# Designing a minibinder for dTDP-4-dehydrorhamnose 3,5-epimerase

Target, dTDP-4-dehydrorhamnose 3,5-epimerase: MKIDETGIPGVLRIELEVKANPDGWFKENFHREKLASLGMDVVQHNVAYFAEPGIVRGIHAEPWDKYLSPSSGRVFVALADLRANDTFGRVETFELGTSDALFVPRGVGNSFCTLAAHTTYNFLVNEHWSPERITVDLFDPELRITWPYERARLSYTERDAGNPPLAEVRTRLGSWPA

Starting binder: GPESADELFDLMANSDNEQLRTLARLYYPKVKEGLASDDPAARAAALFAYESMADFYEEVEEKGEPDIDDPI

Predicted complex (target, then binder):
């Protein structure tokens, strides 16, 4: 297992050991002792399945930490730091397969786009779900995110289509998050 | 204020919707405590949580089940 810092403070990239078998593979997806340095007390495990590539969600920042890992398929990840400090607006992108995980601290905006059919994406979190979030437009030109498919090929929700521009988010950041 | 939060969470706790009842059990004590805090940051965070719960409550009342691709 390898844990690397990224360009966004507190975001960590994890390389997992995956053991191939004739019938499939095995990995310790979240090992609490080996990942103790994350300081993450997992309370909920969410699983999302996407049949097709080009499914996109985000950009969402929540008041909880996230451990993100595909158990099948592949995702493109775009992070946009929405924390109310001098890191606001930092962007970094990643590609995650079954040997990869990403630790995303609370207040960092998360988004993904599926890159393969039959992608299963796992979210471990340290708070139960609530509707508390700050969102930002996936296609805001200030973010300069290069999506893996043309915008017309992407499938996203009506809710995410209505996310505010970064400039509006910047004016609203008062207490969110410390 | 706390009266507005008390009313919202009472409506949520008595809703036919399981997500609303669950949110009321999990978050009403925290929001009430935060709104009463001497710490301005804690009050602002609790107000944001309250407003987020109110918006979600209104969405559930308008559309029934919300879009589930965001939650759990």
């Amino acid at each position: 297992m390898k844990i690397d810092e990224t360009g966004i403070p507190g975001v960590l990239r994890i390389e997992l050991e995956v053991k191939a078998n004739p019938d499939g593979w095995f990995k310790e997806n979240f090992h609490r002792e080996k990942l103790a340095s994350l300081g993450m007390d997992v309370v909920q495990h969410n699983v999302a399945y996407f049949a097709e590539p080009g499914i996109v969600r985000g950009i969402h920042a929540e008041p909880w930490d996230k451990y993100l890992s595909p158990s099948s398929g592949r995702v493109f990840v775009a992070l946009a730091d929405l924390r109310a400090n001098d890191t606001f607006g930092r962007v970094e992108t990643f590609e995650l397969g079954t040997s990869d995980a990403l630790f995303v601290p609370r207040g960092v905006g998360n988004s993904f786009c599926t890159l393969a059919a039959h992608t299963t994406y796992n979210f471990l979190v340290n708070e139960h779900w609530s509707p508390e979030r700050i969102t930002v437009d996936l296609f805001d030109p200030e973010l300069r995110i290069t999506w893996p498919y043309e915008r017309a090929r992407l499938s996203y929700t009506e809710r995410d289509a209505g996310n505010p521009p970064l400039a509006e988010v910047r004016t609203r950041l008062g207490s969110w998050p410390a | 204020g706390p009266e507005s939060a008390d009313e919202l969470f009472d409506l949520m706790a008595n809703s036919d919707n399981e997500q609303l009842r669950t949110l009321a059990r999990l978050y009403y004590p925290k929001v009430k405590e935060g709104l009463a805090s001497d710490d301005p940051a804690a009050r602002a965070a609790a107000l944001f949580a309250y407003e987020s719960m109110a918006d979600f409550y209104e969405e559930v009342e308008e559309k029934g089940e919300p879009d589930i691709d965001d939650p759990i």

All structures and outcomes here come from computation, and no affinity has been measured.

## Candidate 1

What is the call on L23G with E59D: keep, cut or indifferent?

Prediction: Cut; modelled binding is far worse. In the starting binder, Leu23 on helix 2 rests against the target's Trp129, Ser130 and Pro131, while Glu59 on helix 3 forms a salt bridge with its Arg159. The candidate cannot be placed reliably. Glycine removes a side chain and tends to loosen helices, a plausible cause.

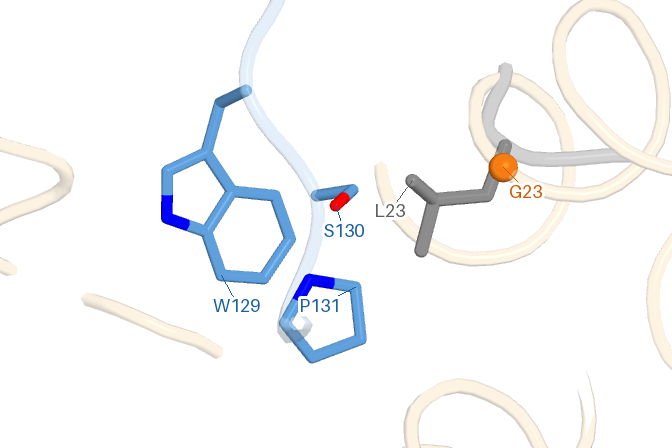
L23G, overlaid on the earlier pose near target Trp129, Ser130 and Pro131, with the old side chain gray, the new orange and the target blue. Here and below, any dashes link polar atoms that lie close in one sampled model; the text counts only contacts that most of the models share.

## Candidate 2

How would L23Q, A45R and D70W change engagement with the target?

Prediction: They should weaken it. The binder's Gln23 hydrogen-bonds to the target's Trp129 backbone but gives up Ser130 and Pro131, perhaps a poor trade for leucine's nonpolar fit. Arg45 on helix 3 only grazes the target. In the binder's tail loop, Trp70 reaches target Trp129 at the cost of a salt bridge with Arg133.

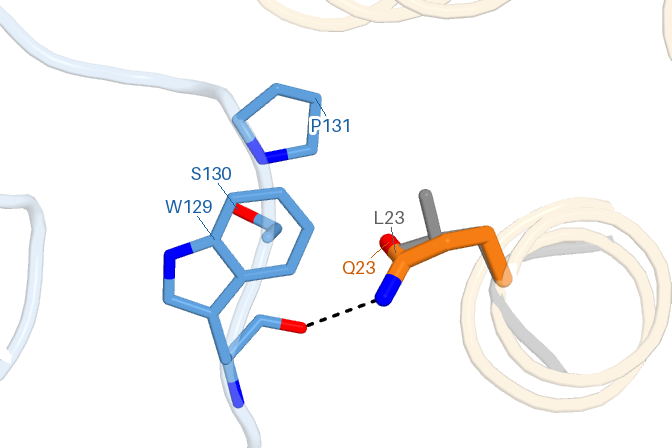
L23Q beside target Trp129, Ser130 and Pro131.

## Candidate 3

Could Y27K, A41Q and P71F weaken the interaction?

Prediction: Unlikely; they should strengthen it, and this candidate becomes the parent sequence. Binder position 27 trades a hydrogen bond to the target's His128 backbone for a salt bridge with Glu132. Gln41 makes only glancing contact. Where the binder's Pro71 had no steady partner, Phe71 lies against target Trp129 and Arg133, both good surfaces for an aromatic ring. No single swap can be credited.

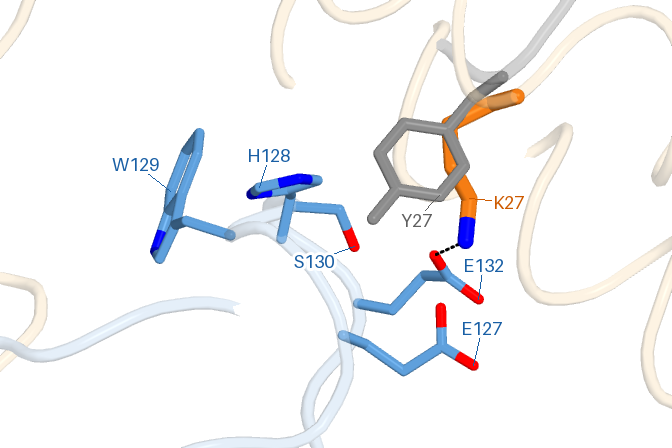
Y27K near target His128, Ser130 and Glu132.

## Candidate 4

Do S52A, M53H and D70W raise, lower or preserve binding?

Prediction: They raise predicted binding, and all enter the parent sequence. On helix 3, Ala52 and His53 still meet the target's Pro131 and Glu132. The binder's Trp70 gives up aspartate's salt bridge, by now with target Arg159, but spreads across Trp129, Pro131 and Arg159 and adds a backbone hydrogen bond with Trp129. That broad contact may help, although D70W also appears in the weaker candidate 2, so context seems to matter.

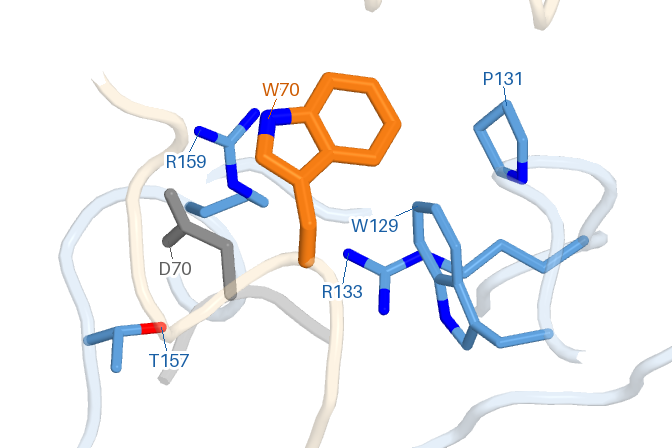
D70W among target Trp129, Pro131, Arg133 and Arg159.

## Candidate 5

Keep, cut or indifferent on L23I, A49L and D69L?

Prediction: Cut; computed binding falls sharply. The binder's Ile23 loses target Ser130, and Leu69 keeps Thr157 but loses Arg159 and a backbone hydrogen bond with Arg133. The larger Leu49 reaches target Pro177 while neighbouring binder residues lose contacts, suggesting that bulk displaces helix 3.

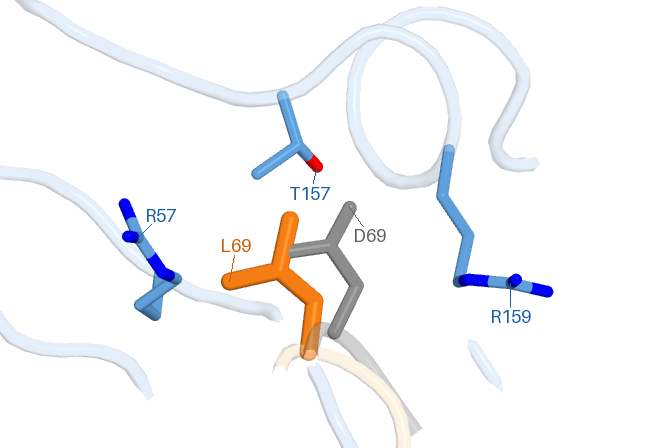
D69L near target Arg57, Thr157 and Arg159.

## Candidate 6

What would K27Y, F48Y and D69Y do to engagement?

Prediction: They are expected to weaken it. The binder's Tyr27 makes the same contacts as the parent's lysine, which now hydrogen-bonds to the target's His128 backbone. Tyr48 gains a hydrogen bond to the target's Arg133 backbone but loses Glu132 and Ile134, so its hydroxyl may disturb a close fit. Tyr69 reaches target Arg57 but leaves Arg133 and Arg159.

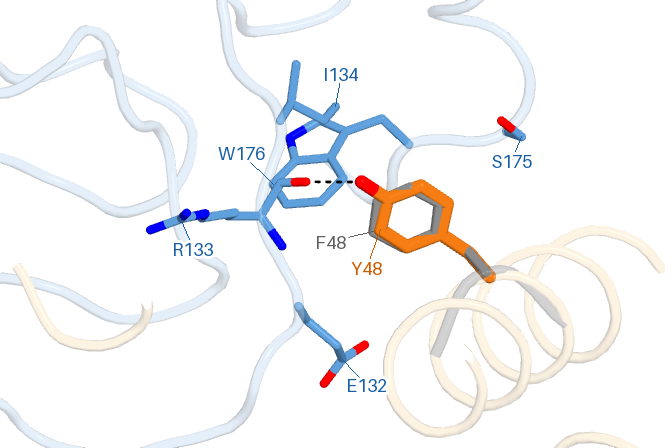
F48Y beside target Glu132, Arg133, Ile134 and Trp176.

## Candidate 7

Might F48M, F56M and F71W weaken the interaction?

Prediction: Yes, probably by a wide margin. No dependable pose emerges. In the parent, Phe48 touches the target's Glu132, Arg133, Ile134 and Trp176, Phe56 covers its Trp129 and Pro131, and Phe71 also meets Trp129. Flexible methionines may be poor substitutes for flat rings, though the larger Trp71 could contribute too.

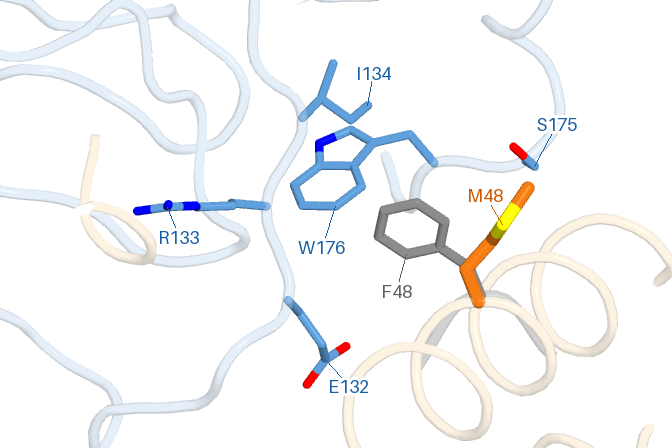
F48M, overlaid on the parent's pose near target Arg133, Ile134 and Trp176.

## Candidate 8

Is binding raised, lowered or preserved by H53L, D67W and F71V?

Prediction: Modelled binding is lowered. The binder's Leu53 holds target Pro131 but loses Glu132, which a polar histidine may suit better. In the tail, Trp67 gains contact with target Trp129, and Val71 keeps it with a smaller surface. Adding an aromatic ring does not make up for the other changes.

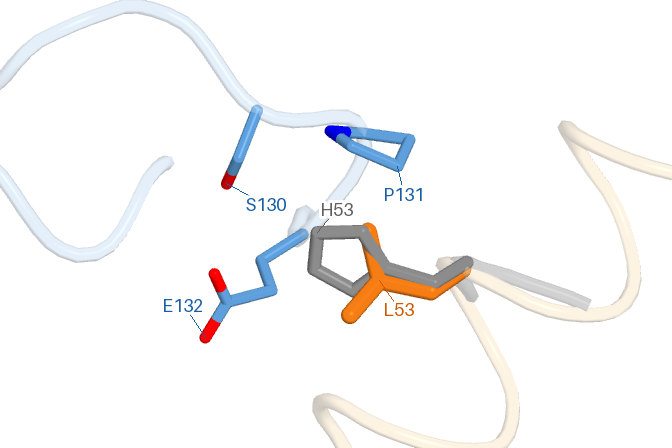
H53L beside target Pro131 and Glu132.

## Candidate 9

What is the call on L26M, K27R and F48E?

Prediction: Cut; expected binding worsens. The binder's Met26 still meets target His128, and Arg27 adds a salt bridge with Glu127. Glu48 pairs with target Arg172 but abandons the whole patch that phenylalanine covered. The new charge pairs apparently cannot repay that lost packing.

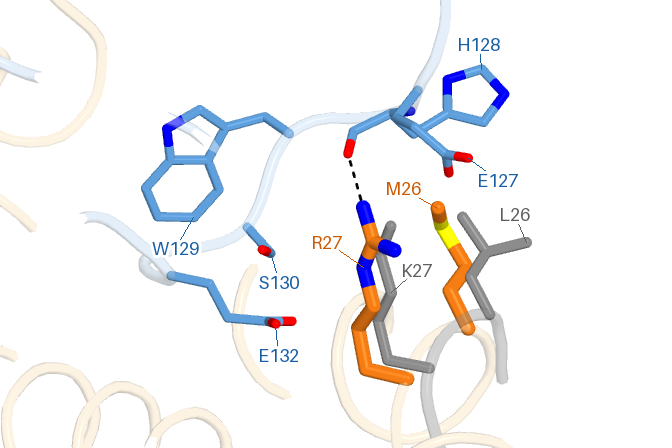
K27R and L26M near target Glu127, His128 and Ser130.

## Candidate 10

How would K27P and F48N alter engagement?

Prediction: They should weaken it greatly. The model finds no trustworthy placement. Proline probably distorts the binder's helix 2 where lysine meets the target's His128 backbone, and the small, polar Asn48 is unlikely to cover target Ile134 and Trp176.

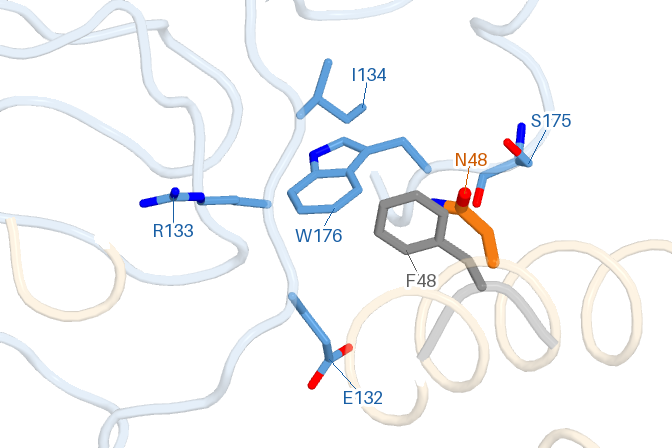
F48N, overlaid on the parent's pose near target Ile134 and Trp176.

## Candidate 11

Could A49K and D67W weaken the interaction?

Prediction: Yes, most likely severely. The binder's Lys49 touches target Glu132, as alanine did, without forming a salt bridge. Trp67 finds no steady partner, where aspartate brushed target Arg159. These contacts do not explain so large a drop.

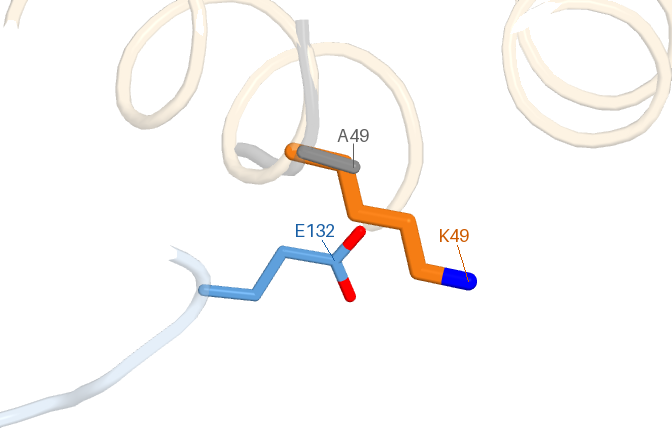
A49K beside target Glu132.

## Candidate 12

Will A45S and F56N raise, lower or preserve binding?

Prediction: They lower computed binding steeply. The binder's Ser45 keeps alanine's contact with target Pro177, but Asn56 loses Trp129. The binder's Trp70 also loses target Pro131 and its hydrogen bond with Trp129, hinting that the ring of Phe56 helps seat the tail.

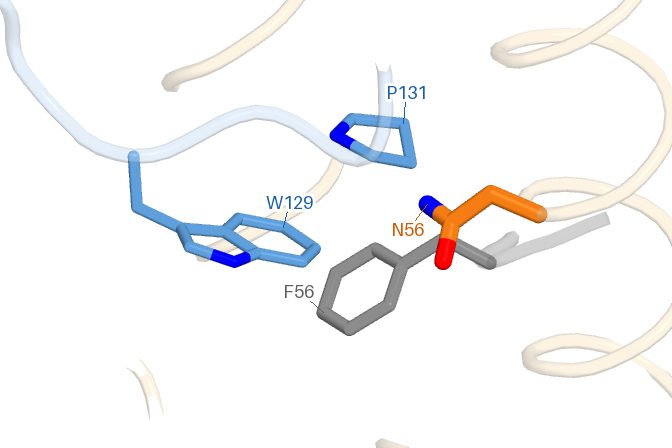
F56N beside target Trp129 and Pro131.

## Candidate 13

Keep, cut or indifferent on H53M, W70D and F71P?

Prediction: Cut; predicted binding is much worse. All restore starting residues. The binder's Met53 keeps histidine's partners, and Asp70 regains its salt bridge with target Arg133. However, both tail positions leave target Trp129, with Pro71 moving to Asn46 and Phe123. Losing the tail's aromatic packing is the likeliest cause.

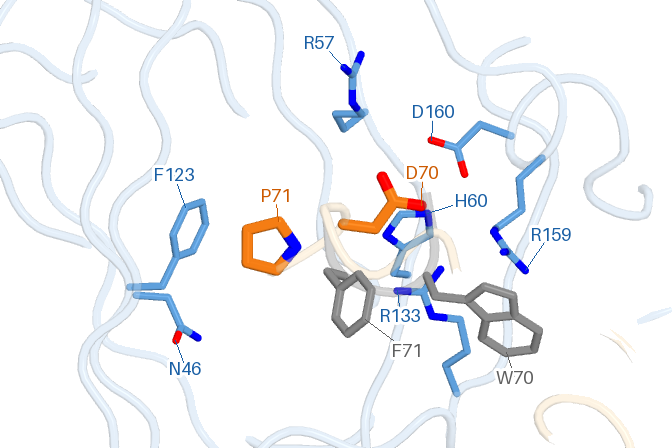
W70D and F71P, with the old binder overlaid on the new pose, near target Asn46, Phe123, Arg133 and Arg159.

## Candidate 14

How would L23F, A52S and H53L affect engagement?

Prediction: They are expected to weaken it greatly. The binder's Phe23 and Ser52 keep their partners, while Leu53 again loses target Glu132. On helix 2, Gln19 and Lys27 slip off the target's 128–130 stretch, although Lys27 pairs with Glu132 instead. The bulkier Phe23 may be shifting that helix.

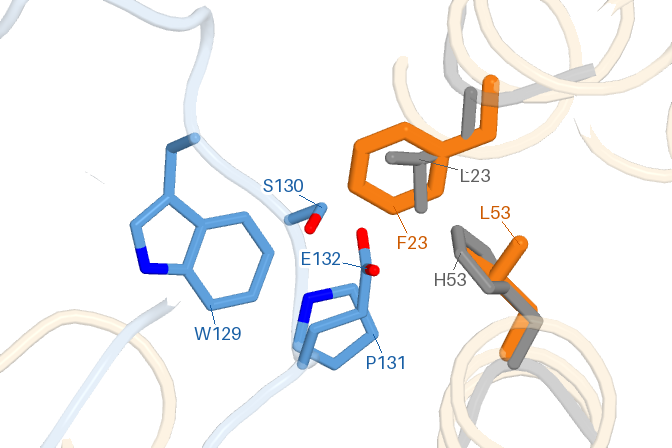
L23F and H53L near target Trp129, Ser130, Pro131 and Glu132.

## Candidate 15

Might E59D and D67S weaken the interaction?

Prediction: Unlikely; it should stay similar, and the parent sequence is retained. The binder's shorter Asp59 still forms the salt bridge with target Arg159, and Ser67 gives up only a faint contact. This points to L23G as the main problem in candidate 1.

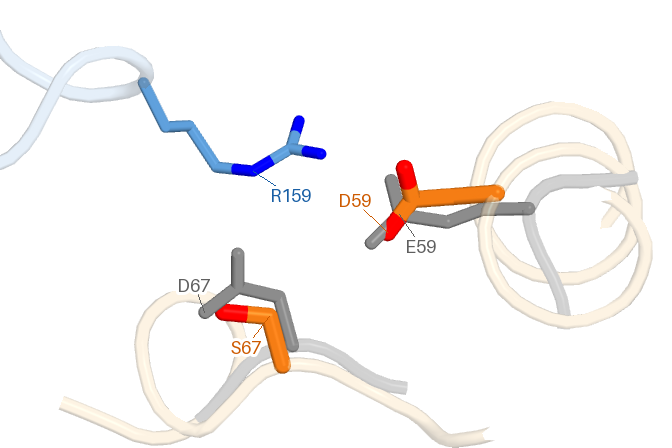
E59D and D67S near target Arg159.

## Candidate 16

Do K63N and I68M raise, lower or preserve binding?

Prediction: They raise modelled binding, and both are kept. Asn63 on helix 3 removes a positive charge close to the target's Arg159. Met68 reaches target Phe50, where isoleucine had no steady contact. The binder's Asp69 gains a salt bridge with target Arg57, while Glu59 loses its own with Arg159. Reduced repulsion and added packing may both contribute.

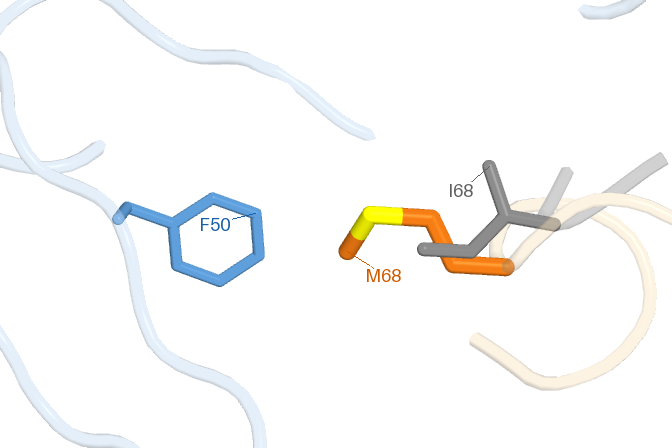
I68M beside target Phe50.

## What the target wants

Candidate 16 is the best design, predicted to bind far better than the start and with a confidently modelled interface. It carries Y27K, A41Q, S52A, M53H, K63N, I68M, D70W and P71F.

Final binder: GPESADELFDLMANSDNEQLRTLARLKYPKVKEGLASDDPQARAAALFAYEAHADFYEEVEENGEPDMDWFI

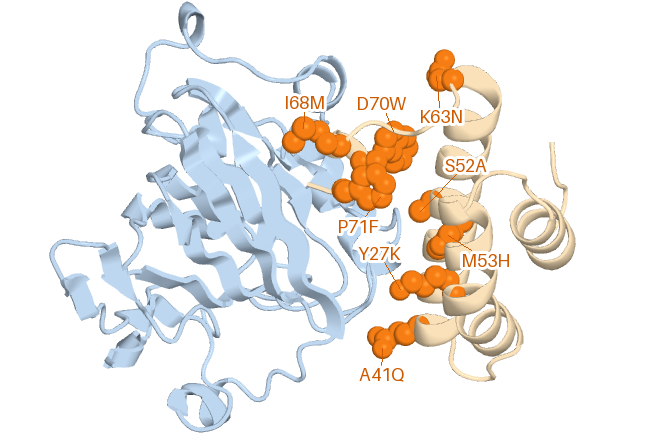
The final complex, with the target pale blue, the binder pale orange and the side chains changed from the start as orange spheres.

The predictions favor close packing around the target's loop from Glu127 to Arg133. The binder's Leu23, Phe56, Trp70 and Phe71 gather around target Trp129 and Pro131, while Phe48 covers the patch extending to Ile134 and Trp176. They also favor small residues at binder positions 49 and 52, with histidine at 53.

Around this core, the favored binder has Lys27 at the target's His128 backbone, Lys30 paired with Glu127, Met68 on Phe50 and Asp69 beside Arg57. A neutral residue at binder position 63 avoids a like charge near target Arg159.

The predictions discourage glycine or proline in helix 2, replacing the binder's phenylalanines, and trading broad packing for a salt bridge. Because swaps come in groups, these preferences remain inferences about individual positions.